Side chains of a three-helix minibinder on an N-acetyltransferase domain

The target is an N-acetyltransferase domain-containing protein, a relative of enzymes that move acetyl groups from acetyl-CoA onto other molecules. The chosen site poses a mixed chemical problem: a greasy, phenylalanine-rich patch lies beside a rim of positive and negative charges. A binder has to bury nonpolar surface on the first and still satisfy the second. Structures and binding outcomes here are all computed by a model; none is measured.

Target sequence: MAVFETKNLLLKPFAEENLNEAITLFQDKDFMVFSPNGTLNVEDATNRFYEILEHYERYGFGKLAIISKNTNKIVGYCGFEMCTVDGTDEAELGFRLVKSERGQGYVIEATSRLLEDMKNRNFKKVIAFSEEQNVPAHNLLKKLGFIKTFTSNFLNMDVVFFSKDL
Starting binder, 70 residues: MLTERERLIQYKREFARDIPRMNRDHGAAQEFVSQLQALADAAEDPELREAVEDFLDDVLAELRQPYFHR

The predicted pose of the binder on its target:
Amino acid sequence: MAVFETKNLLLKPFAEENLNEAITLFQDKDFMVFSPNGTLNVEDATNRFYEILEHYERYGFGKLAIISKNTNKIVGYCGFEMCTVDGTDEAELGFRLVKSERGQGYVIEATSRLLEDMKNRNFKKVIAFSEEQNVPAHNLLKKLGFIKTFTSNFLNMDVVFFSKDL
Amino acid sequence: MLTERERLIQYKREFARDIPRMNRDHGAAQEFVSQLQALADAAEDPELREAVEDFLDDVLAELRQPYFHR
Repeated sequence: MAVFETKNLLLKPFAEENLNEAITLFQDKDFMVFSPNGTLNVEDATNRFYEILEHYERYGFGKLAIISKNTNKIVGYCGFEMCTVDGTDEAELGFRLVKSERGQGYVIEATSRLLEDMKNRNFKKVIAFSEEQNVPAHNLLKKLGFIKTFTSNFLNMDVVFFSKDL
Repeated sequence: MLTERERLIQYKREFARDIPRMNRDHGAAQEFVSQLQALADAAEDPELREAVEDFLDDVLAELRQPYFHR
């Protein structure tokens, strides 16, 4: 698994030693904003953490810890996970930051670096989707060059789907 | 041949087995939810309809996590 360095960030795979820190993030209401289920209990947070680690093992990439060079702390995550949409395997972007670290361009900085990595892995397209009400995420996706493809009711929620050619 | 109660039991077993696939396959997730909604809509017994709706709420809570927390 690769480590990436950007101007303000290190992008590093989560490891077993990060379990308790990851659980704390998944239990933080502000970190989990726009989650339809809110925060995760300890069992669900633990399961999600190990899904992230399993994805690295299976695919060689995934959602990486965002580490601020200023504080040397994990401040969120960013990366791609494989899913199947309408019978086609897609790489789906996801990201979150702790509230205090938002508004400094870190998601764009991290995602721009990881988009380059996905291009180097010969992905021709990546996707994202988000709740219709998550305007901040939509704005970030547009700045990253994603374009809206369609809206749909999915899992009884109105969602917007995006894609970006690489 | 299956009663509506037996279908609910079968759906609960299917969900318990198939969560990993449904977490990664948008179509599988949506199809399963649609099947539960159809069962709830067709149920004539109010107690059964409530049981199906309660299970559907649990299913939605589980499946939305990987798709909207990413």

On the target, F129, F154, F161, V85, L155 and M157 supply most of the greasy surface. Around them sit the basic residues R48, K63 and R96 and the acidic residues E81, E92 and E131. The binder is a bundle of three helices. Helix 3 places L60, L63, R64, Y67 and F68 against the target, helix 2 contributes H26 and Q30, and the tail after helix 3 carries H69 and R70. Each step below makes one replacement in the current lead, the best design so far by prediction.

Binding to the target is what is examined for the H26M variant, and the predicted result is a large gain over the starting design. H26 opens helix 2 and lies against target C83, V85, F129, F154 and F161. M26 gives up C83 but keeps the other four, along with the backbone-to-backbone hydrogen bond to T84. Farther off, binder R70 gains a salt bridge with E92. A likely reason is that a flexible, nonpolar side chain suits this greasy pocket better than polar histidine. H26M is carried forward as the current lead.

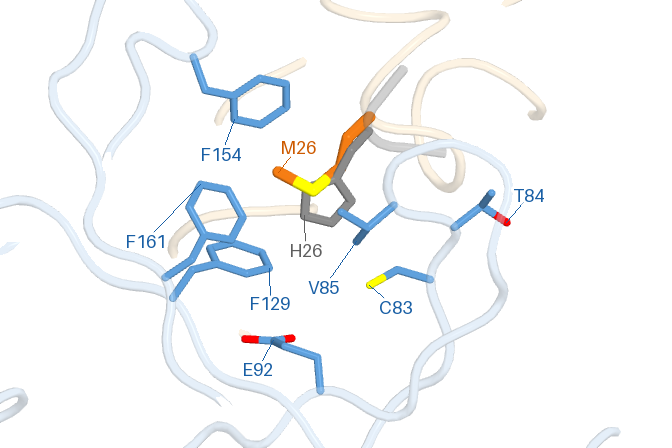
H26M on the binder, old side chain gray and new one orange, with target residues including V85, F129, F154 and F161 in blue. These views use one predicted model apiece and draw its polar contacts as dashes; the text follows the consensus of the predictions, so the two can differ.

When you put F68D into the binder, predicted affinity for the target falls. F68, near the end of helix 3, rests on target P36, F129, E131, F154, M157 and V159, and its backbone hydrogen-bonds to R96. D68 instead forms salt bridges with K63 and R96 and a hydrogen bond to Y77, and the binder's pose shifts. The new charge pairs probably do not repay the lost nonpolar contact. The lead keeps F68.

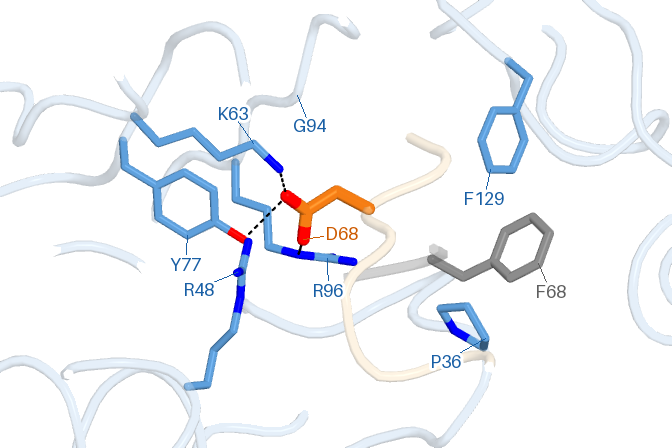
F68D on the binder, with target residues including P36, K63, Y77, R96 and F129.

For the R24L variant, binding to the target probably persists unchanged. R24, at the end of helix 1, sits near target R58, a pairing of like charges. L24 removes that repulsion and keeps the backbone-to-backbone hydrogen bond to T84. The repulsion presumably costs little to begin with. The lead stays as it is.

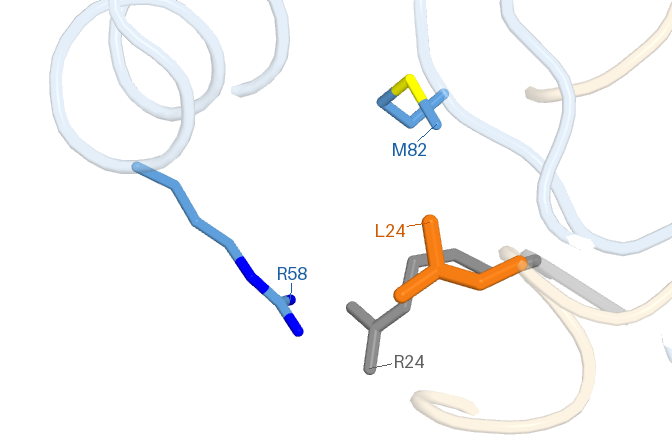
R24L on the binder, with target residues R58 and M82.

If this binder is edited by Y67M, it is predicted to bind the target much less strongly. Y67, on helix 3, lies against target F129 and F154; M67 reaches only F154. The tail is disturbed too: R70 loses its salt bridge with E92 and its backbone hydrogen bond to Y77. Methionine is nonpolar but not aromatic, so the ring itself may matter beside these phenylalanines. Y67 stays in the lead.

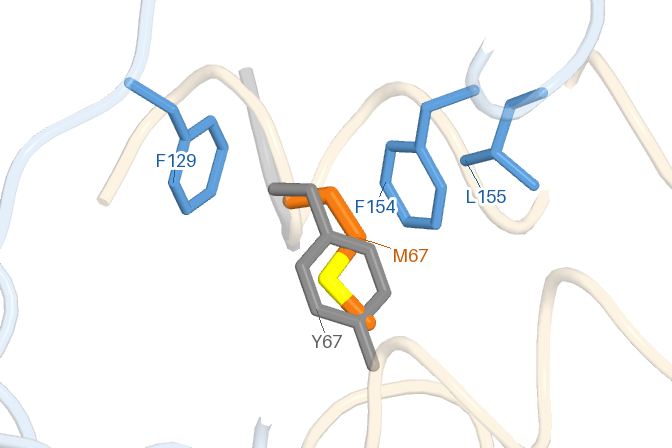
Y67M on the binder, with target residues F129, F154 and L155.

Swapping in Q37N is expected to leave the binder an equally good binder of the target. Q37, on helix 2, only grazes target N156, whereas N37 makes a hydrogen bond to it. One added polar contact at the margin seems to be worth little here. The lead does not change.

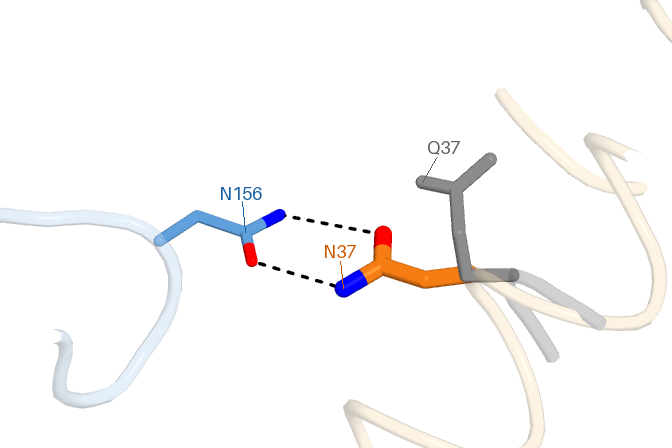
Q37N on the binder, with target residue N156.

Tried L60S; binding to the target drops, per model. L60, on helix 3, rests on target L155 and N156. S60 is small and polar and has only slight contact with either, although binder R64 picks up a hydrogen bond to the backbone of N156. The loss of nonpolar contact is the likely cause. L60 remains in the lead.

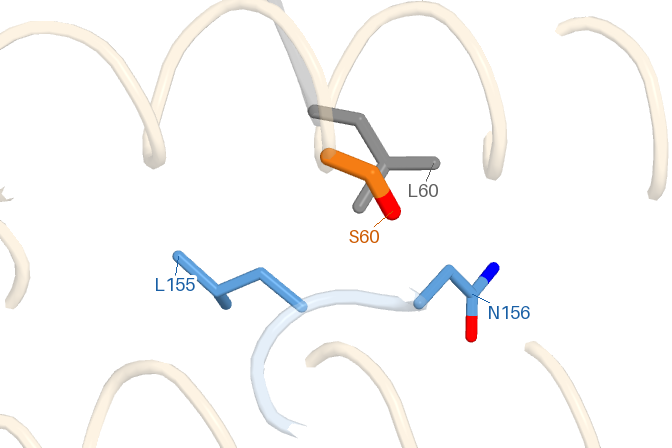
L60S on the binder, with target residues L155 and N156.

Binding to the target is what is examined for the A16V variant, and the predicted result is parity with the current lead. A16 lies on helix 1 and has no steady contact with the target, and neither does V16. With no interface to alter, a neutral result is unsurprising. The lead is kept.

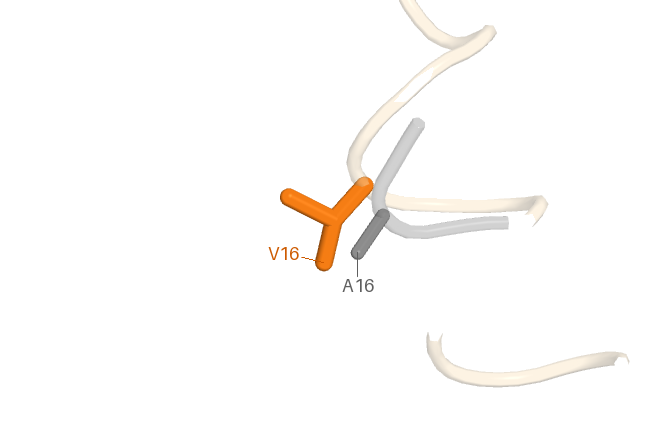
A16V on the binder, with no target residue close enough to be drawn.

When you put H69G into the binder, predicted affinity for the target holds. H69, in the tail, packs against target M32 and L40, and its backbone hydrogen-bonds to Y77. G69, with no side chain, loses all of this and keeps only faint contacts, while binder Q65 moves onto L40 and gives up a hydrogen bond to D44. Histidine's contacts here seem to add little net benefit. The lead retains H69.

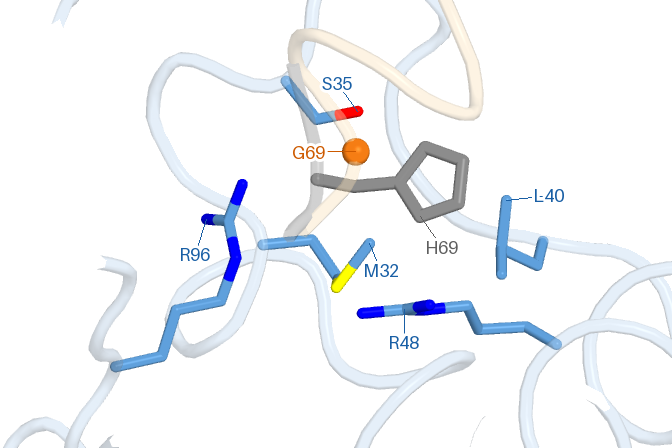
H69G on the binder, with target residues including M32, S35, L40 and R96.

For the F68L variant, binding to the target probably deteriorates. L68 still packs against target P36, F129 and M157, but contact with E131, F154 and V159 is gone, as is the backbone hydrogen bond to R96. Leucine is nonpolar like phenylalanine but smaller, which probably explains the reduced coverage. F68 stays.

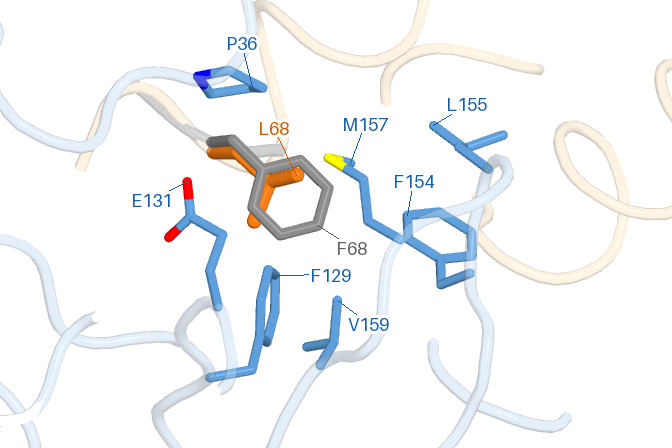
F68L on the binder, with target residues including P36, F129, F154, M157 and V159.

If this binder is edited by L60N, it is predicted to bind the target less strongly. N60 keeps its contact with target L155 but loses N156, and binder F68 loses its contact with E131. Asparagine is close to leucine in size but polar, a probable handicap against L155. L60 stays.

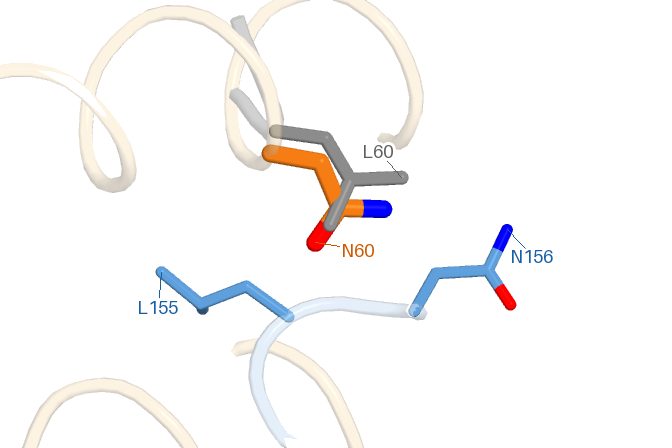
L60N on the binder, with target residues L155 and N156.

Swapping in L60A is expected to leave the binder a much weaker binder of the target. Here the model settles on no reliable placement for the complex, so there are no new contacts to compare with L60's hold on L155 and N156. Alanine is nonpolar but short, and the missing bulk may be what hurts. The lead is unchanged.

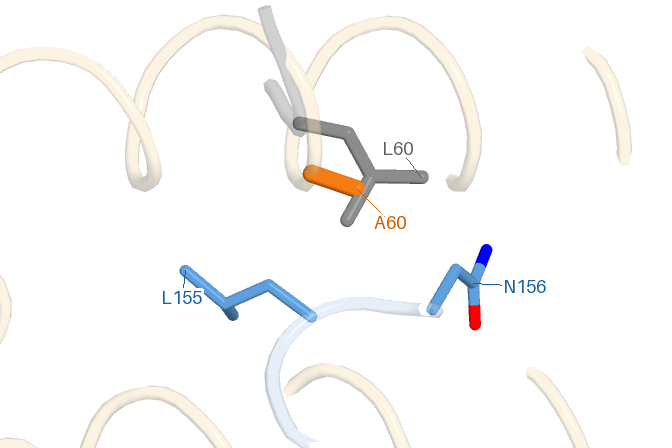
L60A on the binder, with target residues L155 and N156.

Tried M26I; binding to the target drops sharply, per model. M26 holds target V85, F129, F154 and F161 in the current lead. With I26 the predicted complex is again too uncertain to read contacts from, so they cannot explain the loss. Isoleucine is also nonpolar, which suggests that greasiness alone is not enough; its branched, stiffer shape may fit less well. M26 stays.

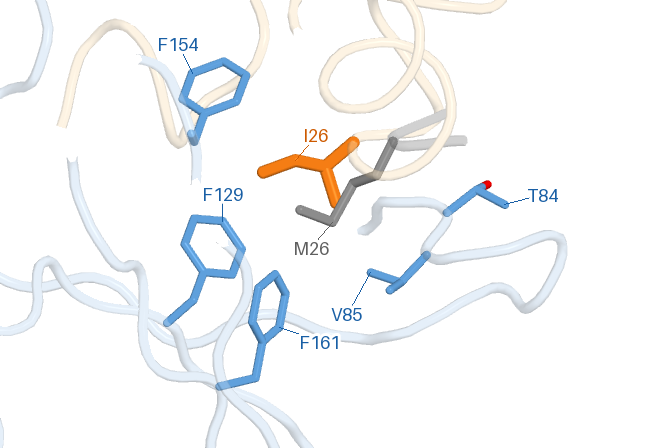
M26I on the binder, with target residues T84, V85, F129, F154 and F161.

Binding to the target is what is examined for the E4A variant, and the predicted result is parity with the current lead. E4, on helix 1, has no steady contact with the target, and A4 has none either. The one change noted is distant: binder R70 no longer sits close to like-charged K63. The lead is kept.

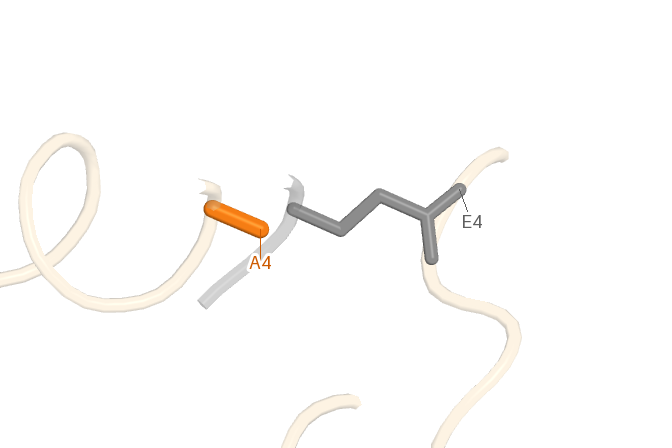
E4A on the binder, with no target residue close enough to be drawn.

When you put H69D into the binder, predicted affinity for the target rises. D69 gives up L40 but keeps its contact with target M32 and the backbone hydrogen bond to Y77. It also adds a hydrogen bond to S35 and a salt bridge with R96. A negative charge beside a basic residue is the probable advantage. H69D joins H26M in the current lead.

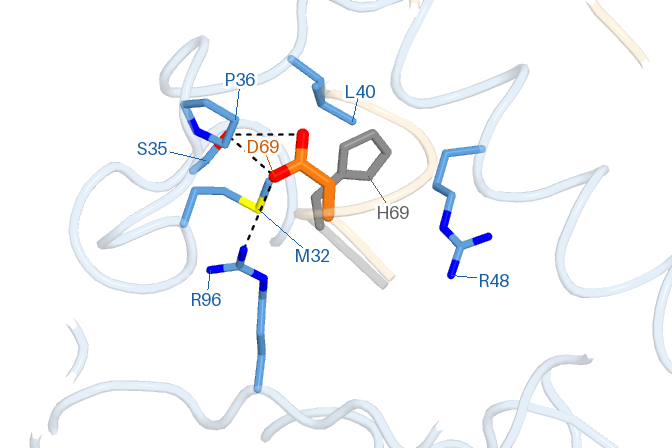
H69D on the binder, with target residues including M32, S35, L40 and R96.

For the R70L variant, binding to the target probably deteriorates. R70, the binder's last residue, forms salt bridges with target E81 and E92 and hydrogen bonds to the backbone of E81 and M82. L70 swings to G94, F95, S130 and A137 instead, and D69 trades M32, S35 and Y77's backbone-mediated bond for salt bridges with R48 and K63. Losing a positive charge that answers two glutamates is the likely cost. R70 stays.

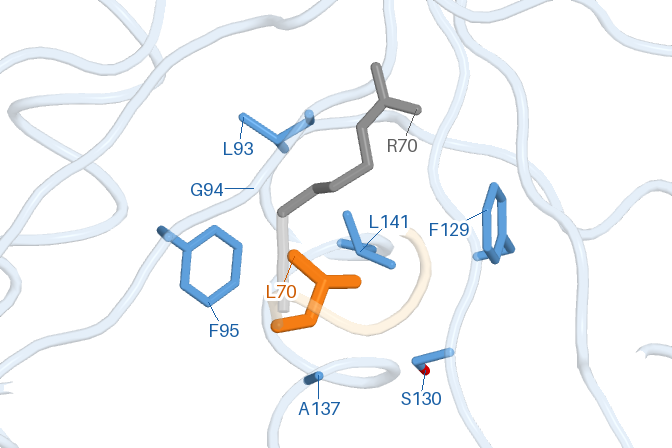
R70L, with the old binder laid onto the new pose, and target residues including G94, F95, S130 and A137.

If this binder is edited by Y67K, it is predicted to bind the target much less strongly. K67 still touches target F129 and F154, so the list of contacts at this position does not change. D69, however, leaves M32 and S35 for R48 and K63. A charged, non-aromatic chain is probably a poor partner for two phenylalanines. The lead keeps Y67.

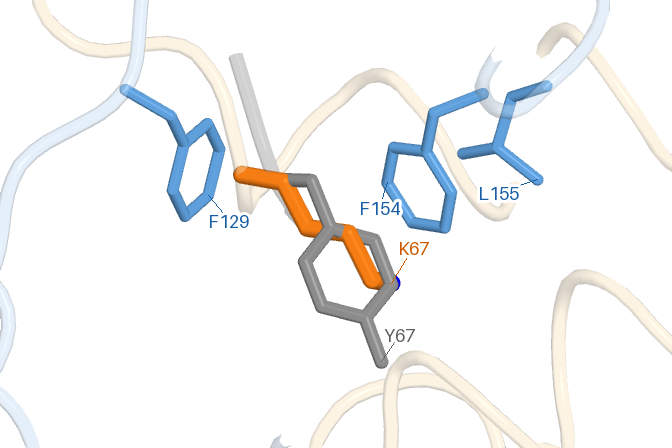
Y67K on the binder, with target residues F129, F154 and L155.

Swapping in L63F is expected to leave the binder a much weaker binder of the target. L63, on helix 3, packs against target L155, and F63 does the same. The contacts therefore do not explain the loss; the larger ring may simply be hard to accommodate. L63 stays.

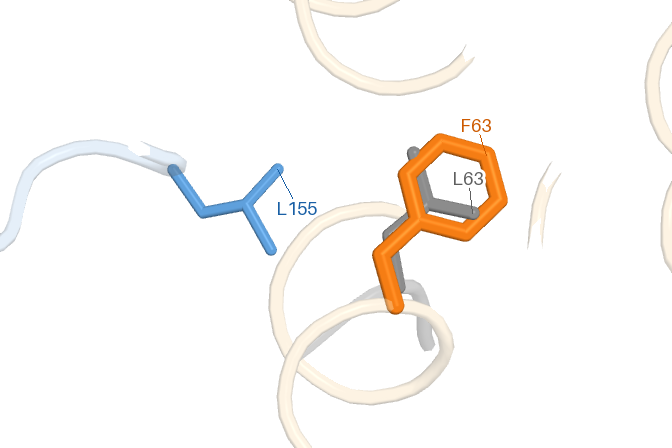
L63F on the binder, with target residue L155.

Tried Q65R; binding to the target holds steady, per model. Q65, on helix 3, rests on target L40. R65 keeps that contact, adds D44 and forms a salt bridge with E51. The extra charge pair seems to bring no net gain, perhaps because it lies at the edge of the site. The lead does not change.

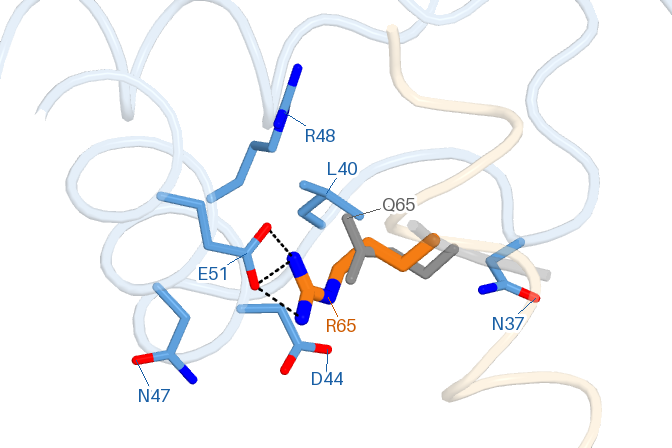
Q65R on the binder, with target residues including L40, D44 and E51.

Binding to the target is what is examined for the Q10E variant, and the predicted result is parity with the current lead. Q10 lies on helix 1 without steady contact with the target, and E10 is no different. The added negative charge has nothing nearby to act on. The lead stands.

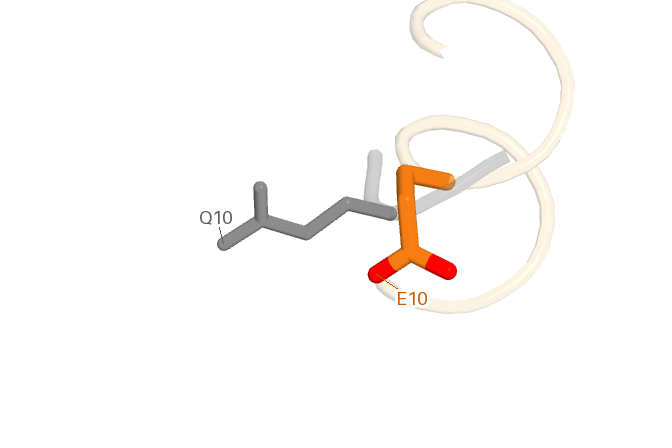
Q10E on the binder, with no target residue close enough to be drawn.

The best design overall is therefore the starting binder with H26M and H69D, predicted to bind far better than the start.

Final binder: MLTERERLIQYKREFARDIPRMNRDMGAAQEFVSQLQALADAAEDPELREAVEDFLDDVLAELRQPYFDR

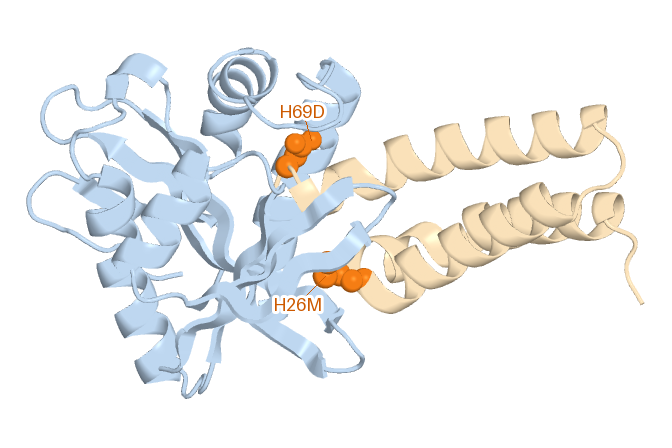
The whole final complex, target pale blue and binder pale orange, with the side chains that differ from the start as orange spheres.

What this target wants, as far as the predictions go, is a nonpolar core of particular shapes with well-placed charges beside it. Position 26 favors methionine over both histidine and isoleucine, so it asks for a flexible, nonpolar chain against V85, F129, F154 and F161. Position 67 favors tyrosine; neither methionine nor lysine replaces it. Position 68 favors phenylalanine, since leucine covers less and aspartate brings charge into a largely greasy contact. Position 60 favors leucine over serine, asparagine and alanine, which suggests that both bulk and nonpolar character count. Position 63 favors leucine over phenylalanine, though only that one swap is tested and its contacts leave the reason open.

In the tail, the predictions favor an acid at 69, near R96, where histidine and glycine come out level with each other. They favor arginine at 70, facing E81 and E92, although the one alternative tested there also displaces D69. Replacements at 24, 37 and 65, and at the helix 1 positions 4, 10 and 16 that never touch the target, make little predicted difference. The things to avoid are polar or undersized side chains at 60, loss of the aromatic ring at 67 or 68, and the assumption that any greasy residue will do: isoleucine at 26 and phenylalanine at 63 are both predicted to be costly.